# Mutating a minibinder against an AraC-like DNA-binding protein

Our target is an AraC-like DNA-binding protein from Methylobacterium.

Target sequence: MLLAACLNGKPLPGGAKAPEALDEDGELAKAIRRYIKEQLADPDLGPDTICRQFALSRGRLYRLMRGSGTIATTIRRLRLVHAYGEIVAGRYTGSSAEVVAARSGFRQERSFRRAFVQEFSLSPAALQAKAETGLRTPLPASGLVIADWFNDL

Starting binder: PSKEEKIEKLKKKIEELRIILKIIMTFLMILYAERQANPNFPPELTVIIFQLQDEAEPMYFEYKRLKKKLKEMEQ

The two are predicted to dock like this:
Amino acid sequence: MLLAACLNGKPLPGGAKAPEALDEDGELAKAIRRYIKEQLADPDLGPDTICRQFALSRGRLYRLMRGSGTIATTIRRLRLVHAYGEIVAGRYTGSSAEVVAARSGFRQERSFRRAFVQEFSLSPAALQAKAETGLRTPLPASGLVIADWFNDL
Amino acid sequence: PSKEEKIEKLKKKIEELRIILKIIMTFLMILYAERQANPNFPPELTVIIFQLQDEAEPMYFEYKRLKKKLKEMEQ
Repeated sequence: MLLAACLNGKPLPGGAKAPEALDEDGELAKAIRRYIKEQLADPDLGPDTICRQFALSRGRLYRLMRGSGTIATTIRRLRLVHAYGEIVAGRYTGSSAEVVAARSGFRQERSFRRAFVQEFSLSPAALQAKAETGLRTPLPASGLVIADWFNDL
Repeated sequence: PSKEEKIEKLKKKIEELRIILKIIMTFLMILYAERQANPNFPPELTVIIFQLQDEAEPMYFEYKRLKKKLKEMEQ
């Protein structure tokens, strides 16, 4: 609850305020990230659709979303993490691989499966089977530099 | 607002982000250690690790952006 409230910008228990963006660019970046997460299942989601939604130039979008990786890479990773969570939650039980891919915003099941294996080192079907055993499931191969970021604080 | 007021507001925001990032990253490091030690670590907690990481990353880069802005304003 406390961490989720801080991450989502909601008031903390006891009236403490969650972090607000300092300036217009910070608020816009937060709105864009929320939009991306809401639209992950749309296979057309990308820089062009985001620019149209927010009336932004490509240059301004790139500057606002500067972080680790490209906008396309960020969308791909968020889709894969979302799919992972849905599989663990059992919401794809009985679904074909094509249905899982489409619900995750991938046009092609092969592209979804390949990207998923690259990120998590097992297939979506293997993750589903492993989650059903109650044994721990893998971490992503990408983007885990938390100790380095912590030391930079 | 004056330059001095902008600098003070910026310093307050940077410190706010730093505190929250330390809490999130400490919690993540604890979860990583627990997962590594426990073959029965619930997959649902691994999903929470992913969610926290995905939320912390943009906060970290905003923190870095604001620190750079502060350094430039104080020169």

All structures and outcomes here are computed predictions, untested by experiment.

Step 1. Introduced into the starting binder, our first parent sequence, F50Y is predicted to impair binding severely. F50, on the second helix, rests against target V81, Y84, F120, L139 and P140. The variant cannot be placed reliably, but we might infer that this hydrophobic pocket has no room or partner for a hydroxyl.

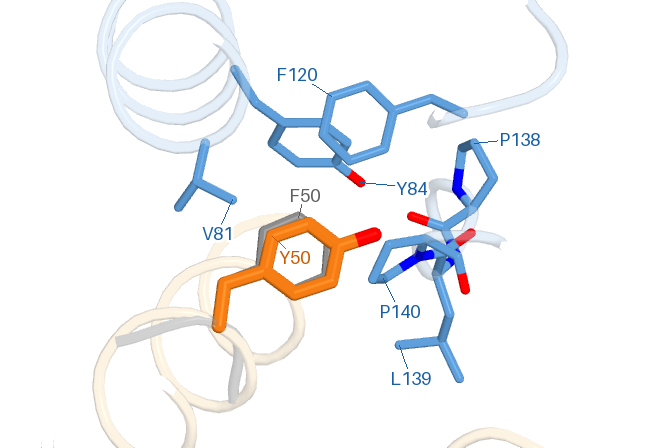
F50Y laid onto the parent's pose near target V81, Y84, F120 and L139, with the old side chain gray, the new one orange and target residues blue. The close-ups each come from a single predicted structure, whose polar contacts are dashed; the description keeps to bonds found in a majority of the models.

Step 2. Introducing E16K and Y60F sharply decreases predicted affinity, and the binding mode becomes uncertain. Binder E16 has no lasting target contact, whereas Y60 lies against target W149 and L153 and hydrogen-bonds to D152. Losing its hydroxyl is a plausible cause, though the charge reversal could contribute.

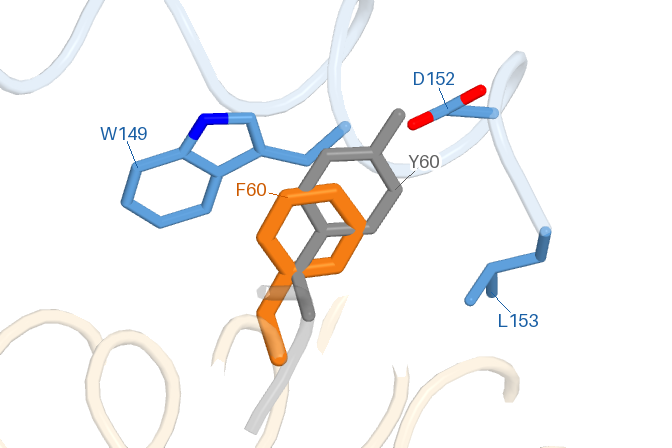
Y60F beside target W149, D152 and L153.

Step 3. For this binder, combining I20K, M29L and F50L helps predicted binding. Position 20 gives up a marginal contact with target C6. On the first helix, L29 adds target I146 and A147 to methionine's contact with F150, while L50 keeps the phenylalanine's partners. Either leucine may fit better; we cannot separate them. This variant becomes the parent sequence.

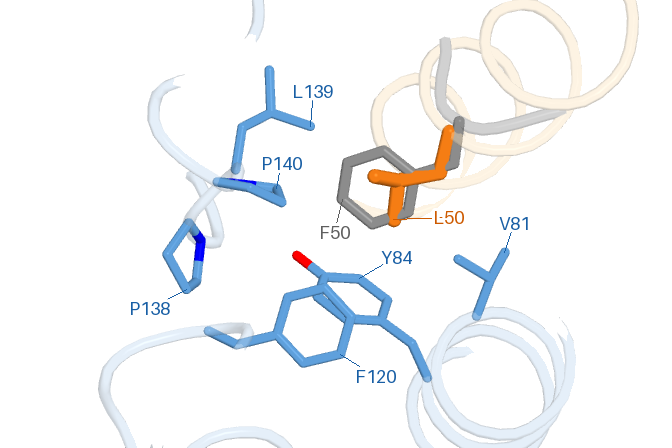
F50L among target V81, Y84, F120, L139 and P140.

Step 4. After F27M, L50F and E55K, predicted affinity is much lower, with no dependable pose. In the parent, F27 touches target L3, and E55 forms a salt bridge with target K37 that lysine would turn into repulsion. Since the starting binder docks with F50, that reversion seems unlikely to explain everything. We keep the parent.

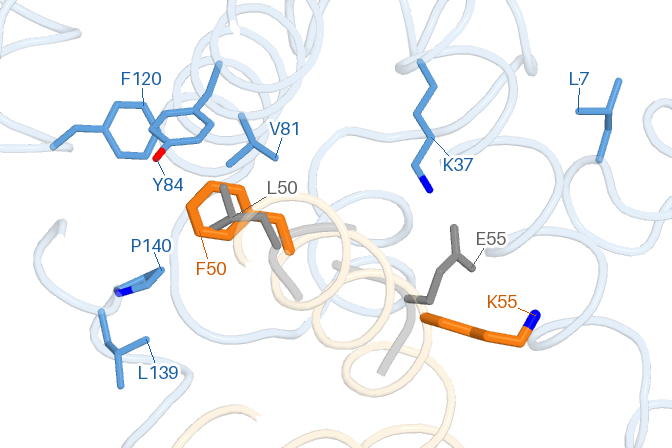
L50F and E55K with target L7, K37, V81, Y84 and F120.

Step 5. Computed for M25L with I49M: tighter binding. Binder position 25 still sits against target I146, W149 and F150, and position 49 against L139. A few contacts elsewhere disappear, so the contacts do not explain the gain. Both mutations join the parent sequence.

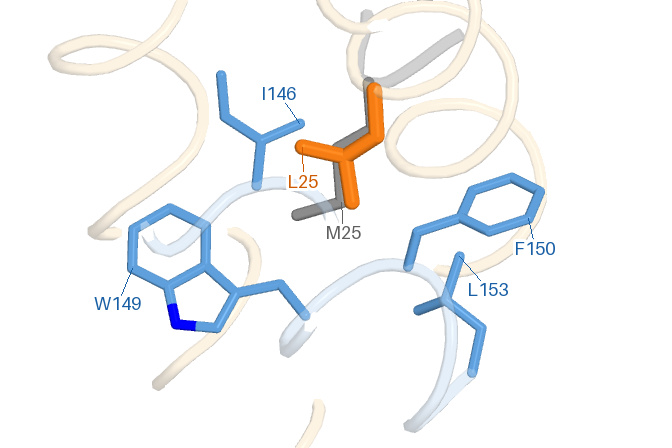
M25L beside target I146, W149, F150 and L153.

Step 6. Together, L29V, M49V and K64H are expected to weaken binding. V29 only grazes target I146, where leucine also reaches A147 and F150. V49 retains target L139, and H64 exchanges a salt bridge with target D152 for a hydrogen bond. Shorter reach and lost charge are both plausible costs, and the parent stays.

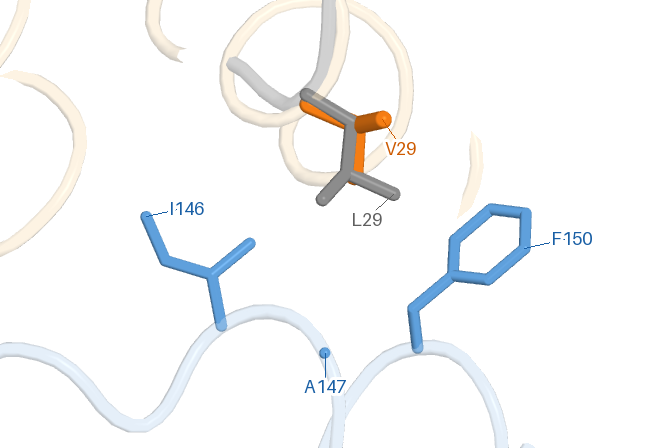
L29V facing target I146, A147 and F150.

Step 7. When introduced into this binder, L10N, L25V and Y32W impair predicted binding. Position 10 loses a faint contact with target L22, and V25 trades target I146 for L153. W32 leaves target L139 for P140, S142, G143 and I146. The whole binder shifts, perhaps to accommodate the larger ring, and its R35 loses a backbone hydrogen bond to target R136.

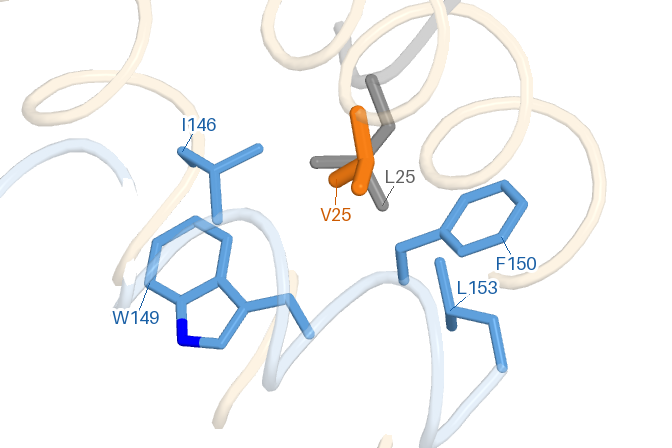
L25V beside target I146, W149, F150 and L153.

Step 8. Introducing R35Y increases predicted affinity. R35, at the end of the first helix, holds a positive charge close to target R136. Tyrosine removes that repulsion, keeps the packing against R136 and L139 and the hydrogen bonds to R136 and T137, and adds one to the L139 backbone. A large, neutral side chain apparently suits this target loop, and we carry Y35 forward.

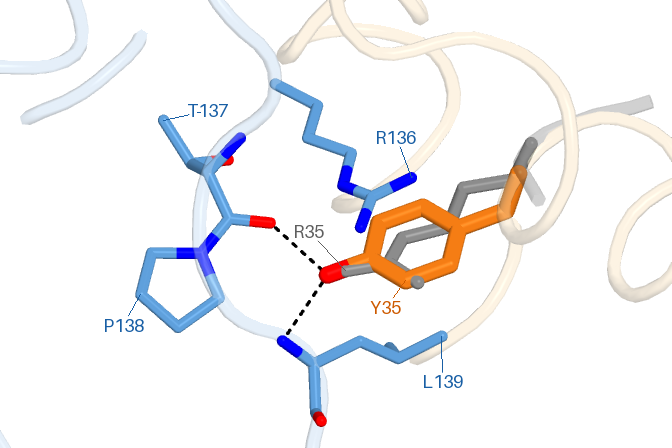
R35Y against target R136, T137, P138 and L139.

Step 9. For this binder, T26G with T46Q greatly hinders predicted binding. Position 26 only brushes target F150 either way. T46 nestles against target Y84 and L139, while Q46 gains hydrogen bonds to Y84 and T137, and binder P43 loses T137. Glutamine may crowd the site, or glycine may destabilize the first helix. Extra hydrogen bonds guarantee nothing.

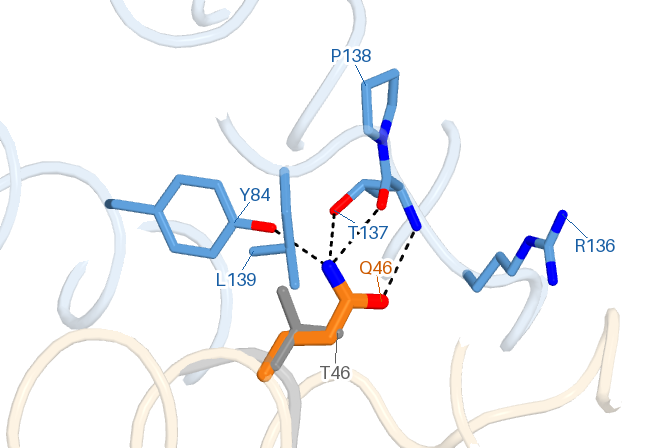
T46Q near target Y84, R136, T137 and L139.

Step 10. After V47I, L50D and R65K, predicted affinity is far lower, and no trustworthy pose emerges. In the parent, V47 meets target Y84, G85 and V88, and R65 pairs with target D23. Those substitutions are conservative, so suspicion falls on D50, which would bury a charge in the hydrophobic pocket.

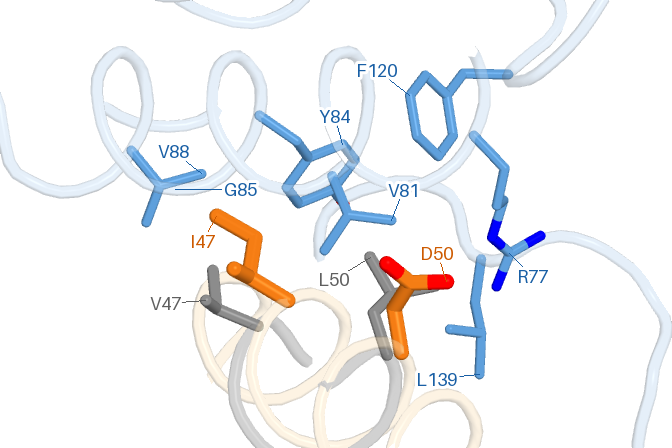
L50D and V47I laid onto the parent's pose near target V81, Y84, V88 and F120.

Step 11. Computed for L17I with V47H: essentially unaltered binding. Binder position 17 makes no persistent contact in either form. H47 keeps target Y84 and G85 but exchanges V88 for V81, hydrogen-bonding to its backbone. The trade looks even, and the parent stays.

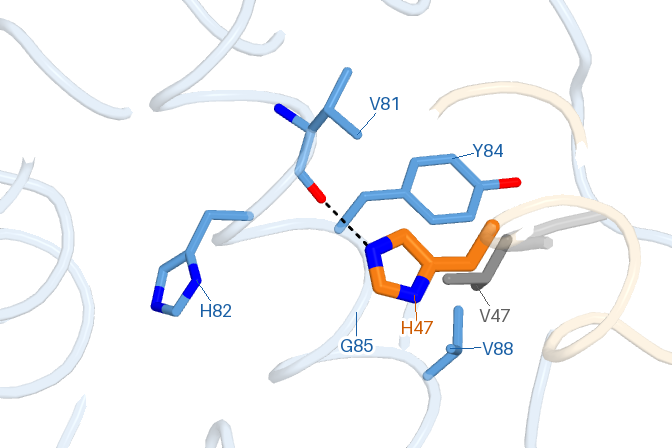
V47H beside target V81, Y84, G85 and V88.

Step 12. The combination of Y35G, Y60K and K69Y is expected to weaken binding greatly. G35 retains only its backbone hydrogen bond to target R136, and binder Q36 and P39 lose theirs. K60 forms a salt bridge with target D152, while Y69 replaces a hydrogen bond to target L22 with packing. A loosened grip on the R136 loop is a likely contributor.

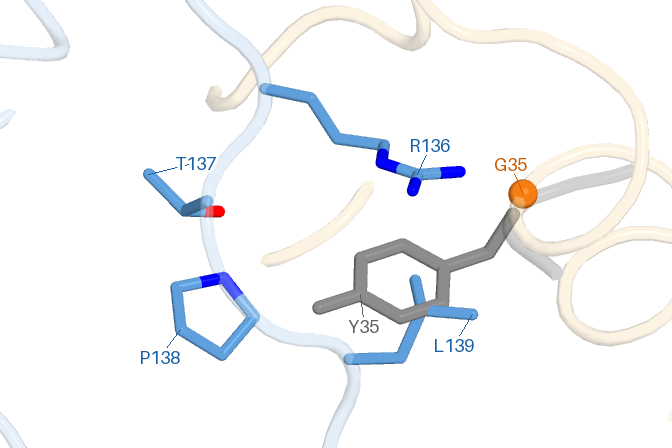
Y35G beside target R136, T137, P138 and L139.

Step 13. When introduced into this binder, R18Q and L28W impair predicted binding. Q18 largely loses arginine's contact with target L153. W28 extends beyond target I146 to L139 and G143, while binder Q53 loses its hydrogen bond to target S142. The bulky ring may disturb its neighbours, although we cannot isolate its effect.

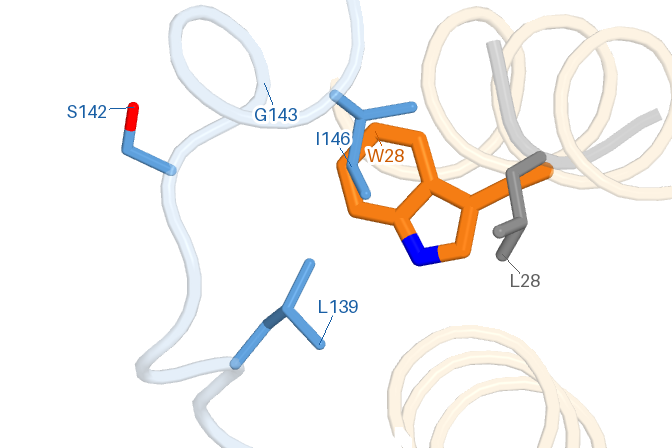
L28W near target L139, S142, G143 and I146.

Step 14. Introducing V47H alone leaves predicted affinity about the same. Histidine again gives up target V88 for packing and a backbone hydrogen bond at V81. This suggests that step 11 was not hiding large opposing effects. We retain valine.

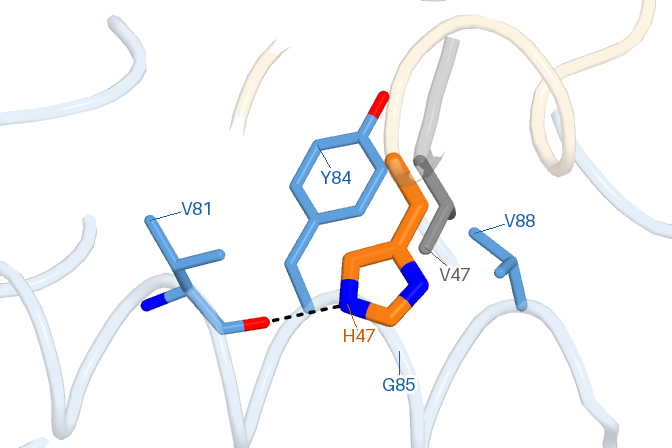
V47H with target V81, Y84, G85 and V88.

Step 15. For this binder, L29V with F41L strongly hinders predicted binding. V29 keeps target F150 but loses I146 and A147. Position 41, in the binder's loop, barely reaches the target before or after, yet nearby Q36 and P39 lose their hydrogen bonds to target R136. F41 may support that loop, and valine again seems too short at 29.

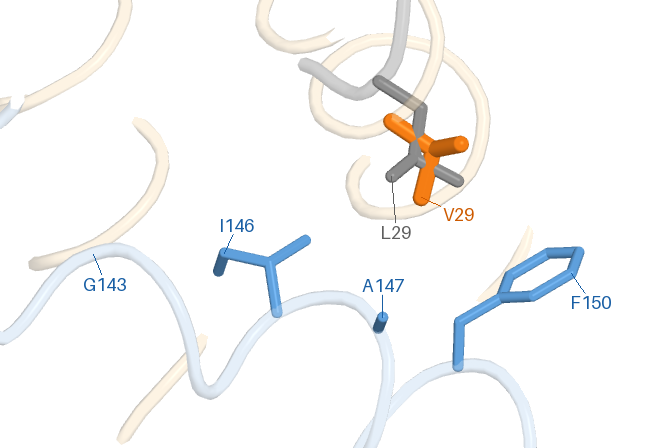
L29V near target G143, I146, A147 and F150.

Step 16. After E57D, predicted affinity is about the same. The shorter acid, on the second helix, still touches target W149 and adds hydrogen bonds to S68. These may merely replace bonds to water, and we keep E57.

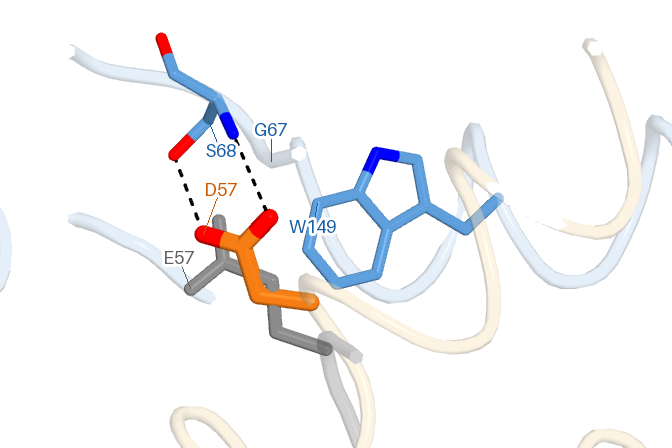
E57D beside target G67, S68 and W149.

Step 17. Computed for Y35T: much weaker binding. Like glycine, threonine keeps only the backbone hydrogen bond to target R136, losing tyrosine's packing and its bonds to T137 and L139. Binder L50 also loses L139. Threonine is neutral too, so avoiding repulsion is apparently insufficient: this position needs reach.

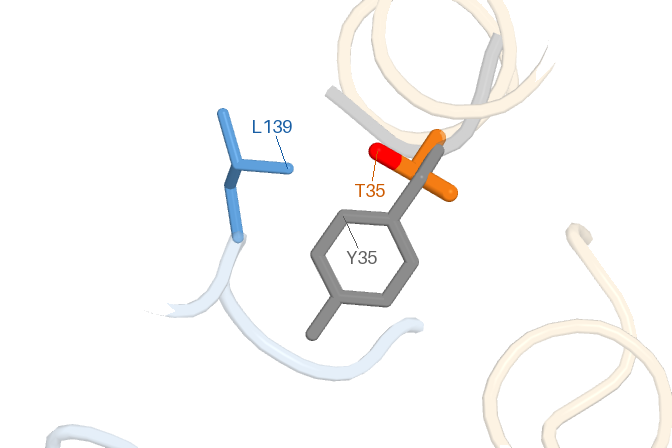
Y35T near target L139, with the old binder laid onto the new pose.

Step 18. K13F with M49N is expected to leave binding roughly as is. F13, on the first helix, removes a positive charge near target K30 and lies along target P19 through L22. N49 still touches target L139, but binder Y35 loses a hydrogen bond to T137. Gains and losses may cancel, and the parent stays.

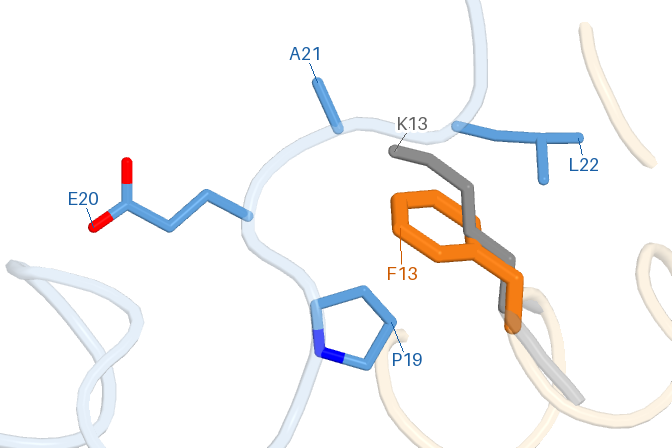
K13F beside target P19, E20, A21 and L22, with the old binder laid onto the new pose.

Step 19. When introduced into this binder, L50V and K69E severely impair predicted binding. V50 keeps target V81 and P140 but no longer reaches Y84, F120 or L139. E69 loses lysine's hydrogen bond to the target L22 backbone. An underfilled pocket is a likely cause, though the charge reversal may add to it.

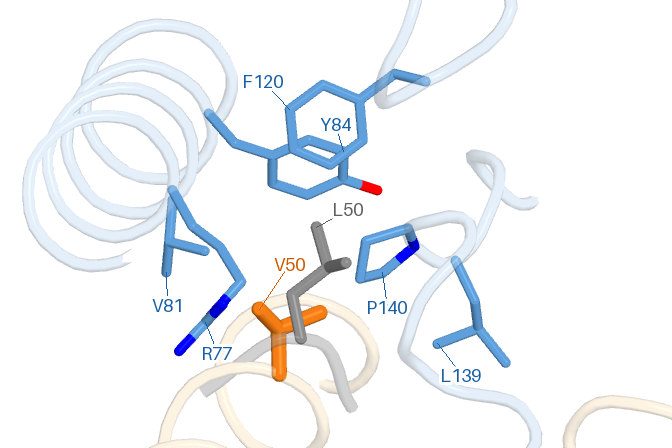
L50V among target V81, Y84, F120, L139 and P140.

Our best design is therefore the parent sequence from step 8, carrying I20K, M25L, M29L, R35Y, I49M and F50L. Its modelled interface is confident, and it is predicted to bind far better than the starting binder.

Final binder: PSKEEKIEKLKKKIEELRIKLKIILTFLLILYAEYQANPNFPPELTVIMLQLQDEAEPMYFEYKRLKKKLKEMEQ

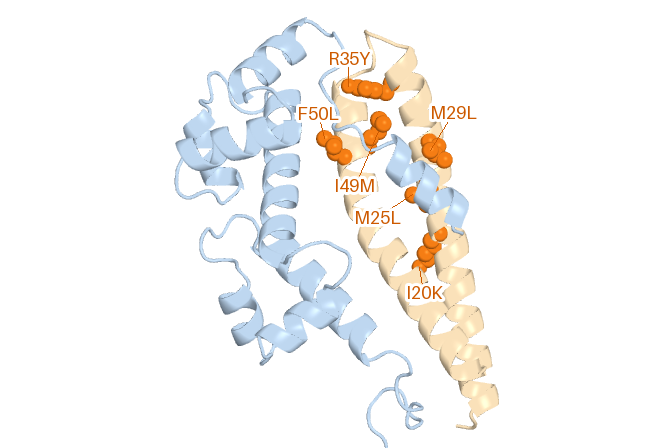
The final complex, with the target pale blue, the binder pale orange and side chains that differ from the start as orange spheres.

What does this target want? The predictions favor a hydrophobic core, with leucine at binder position 50 filling the pocket of target V81, Y84, F120, L139 and P140, and leucines at 25 and 29 covering target I146 and F150. The clearest single gain comes from tyrosine at 35, large and neutral against the target's R136–L139 loop. Binder positions 47 and 57 tolerate some change, and 49 appears to as well.

Less directly, the predictions favor keeping binder Y60 and K64 against target D152, and binder E55 opposite target K37. They disfavor tyrosine, charge or a short side chain at 50, small residues at 35, valine at 25 or 29, and tryptophan at 28 or 32, although only F50Y and Y35T among these are tested alone. Overall, they reward side chains that fit their site more consistently than added hydrogen bonds.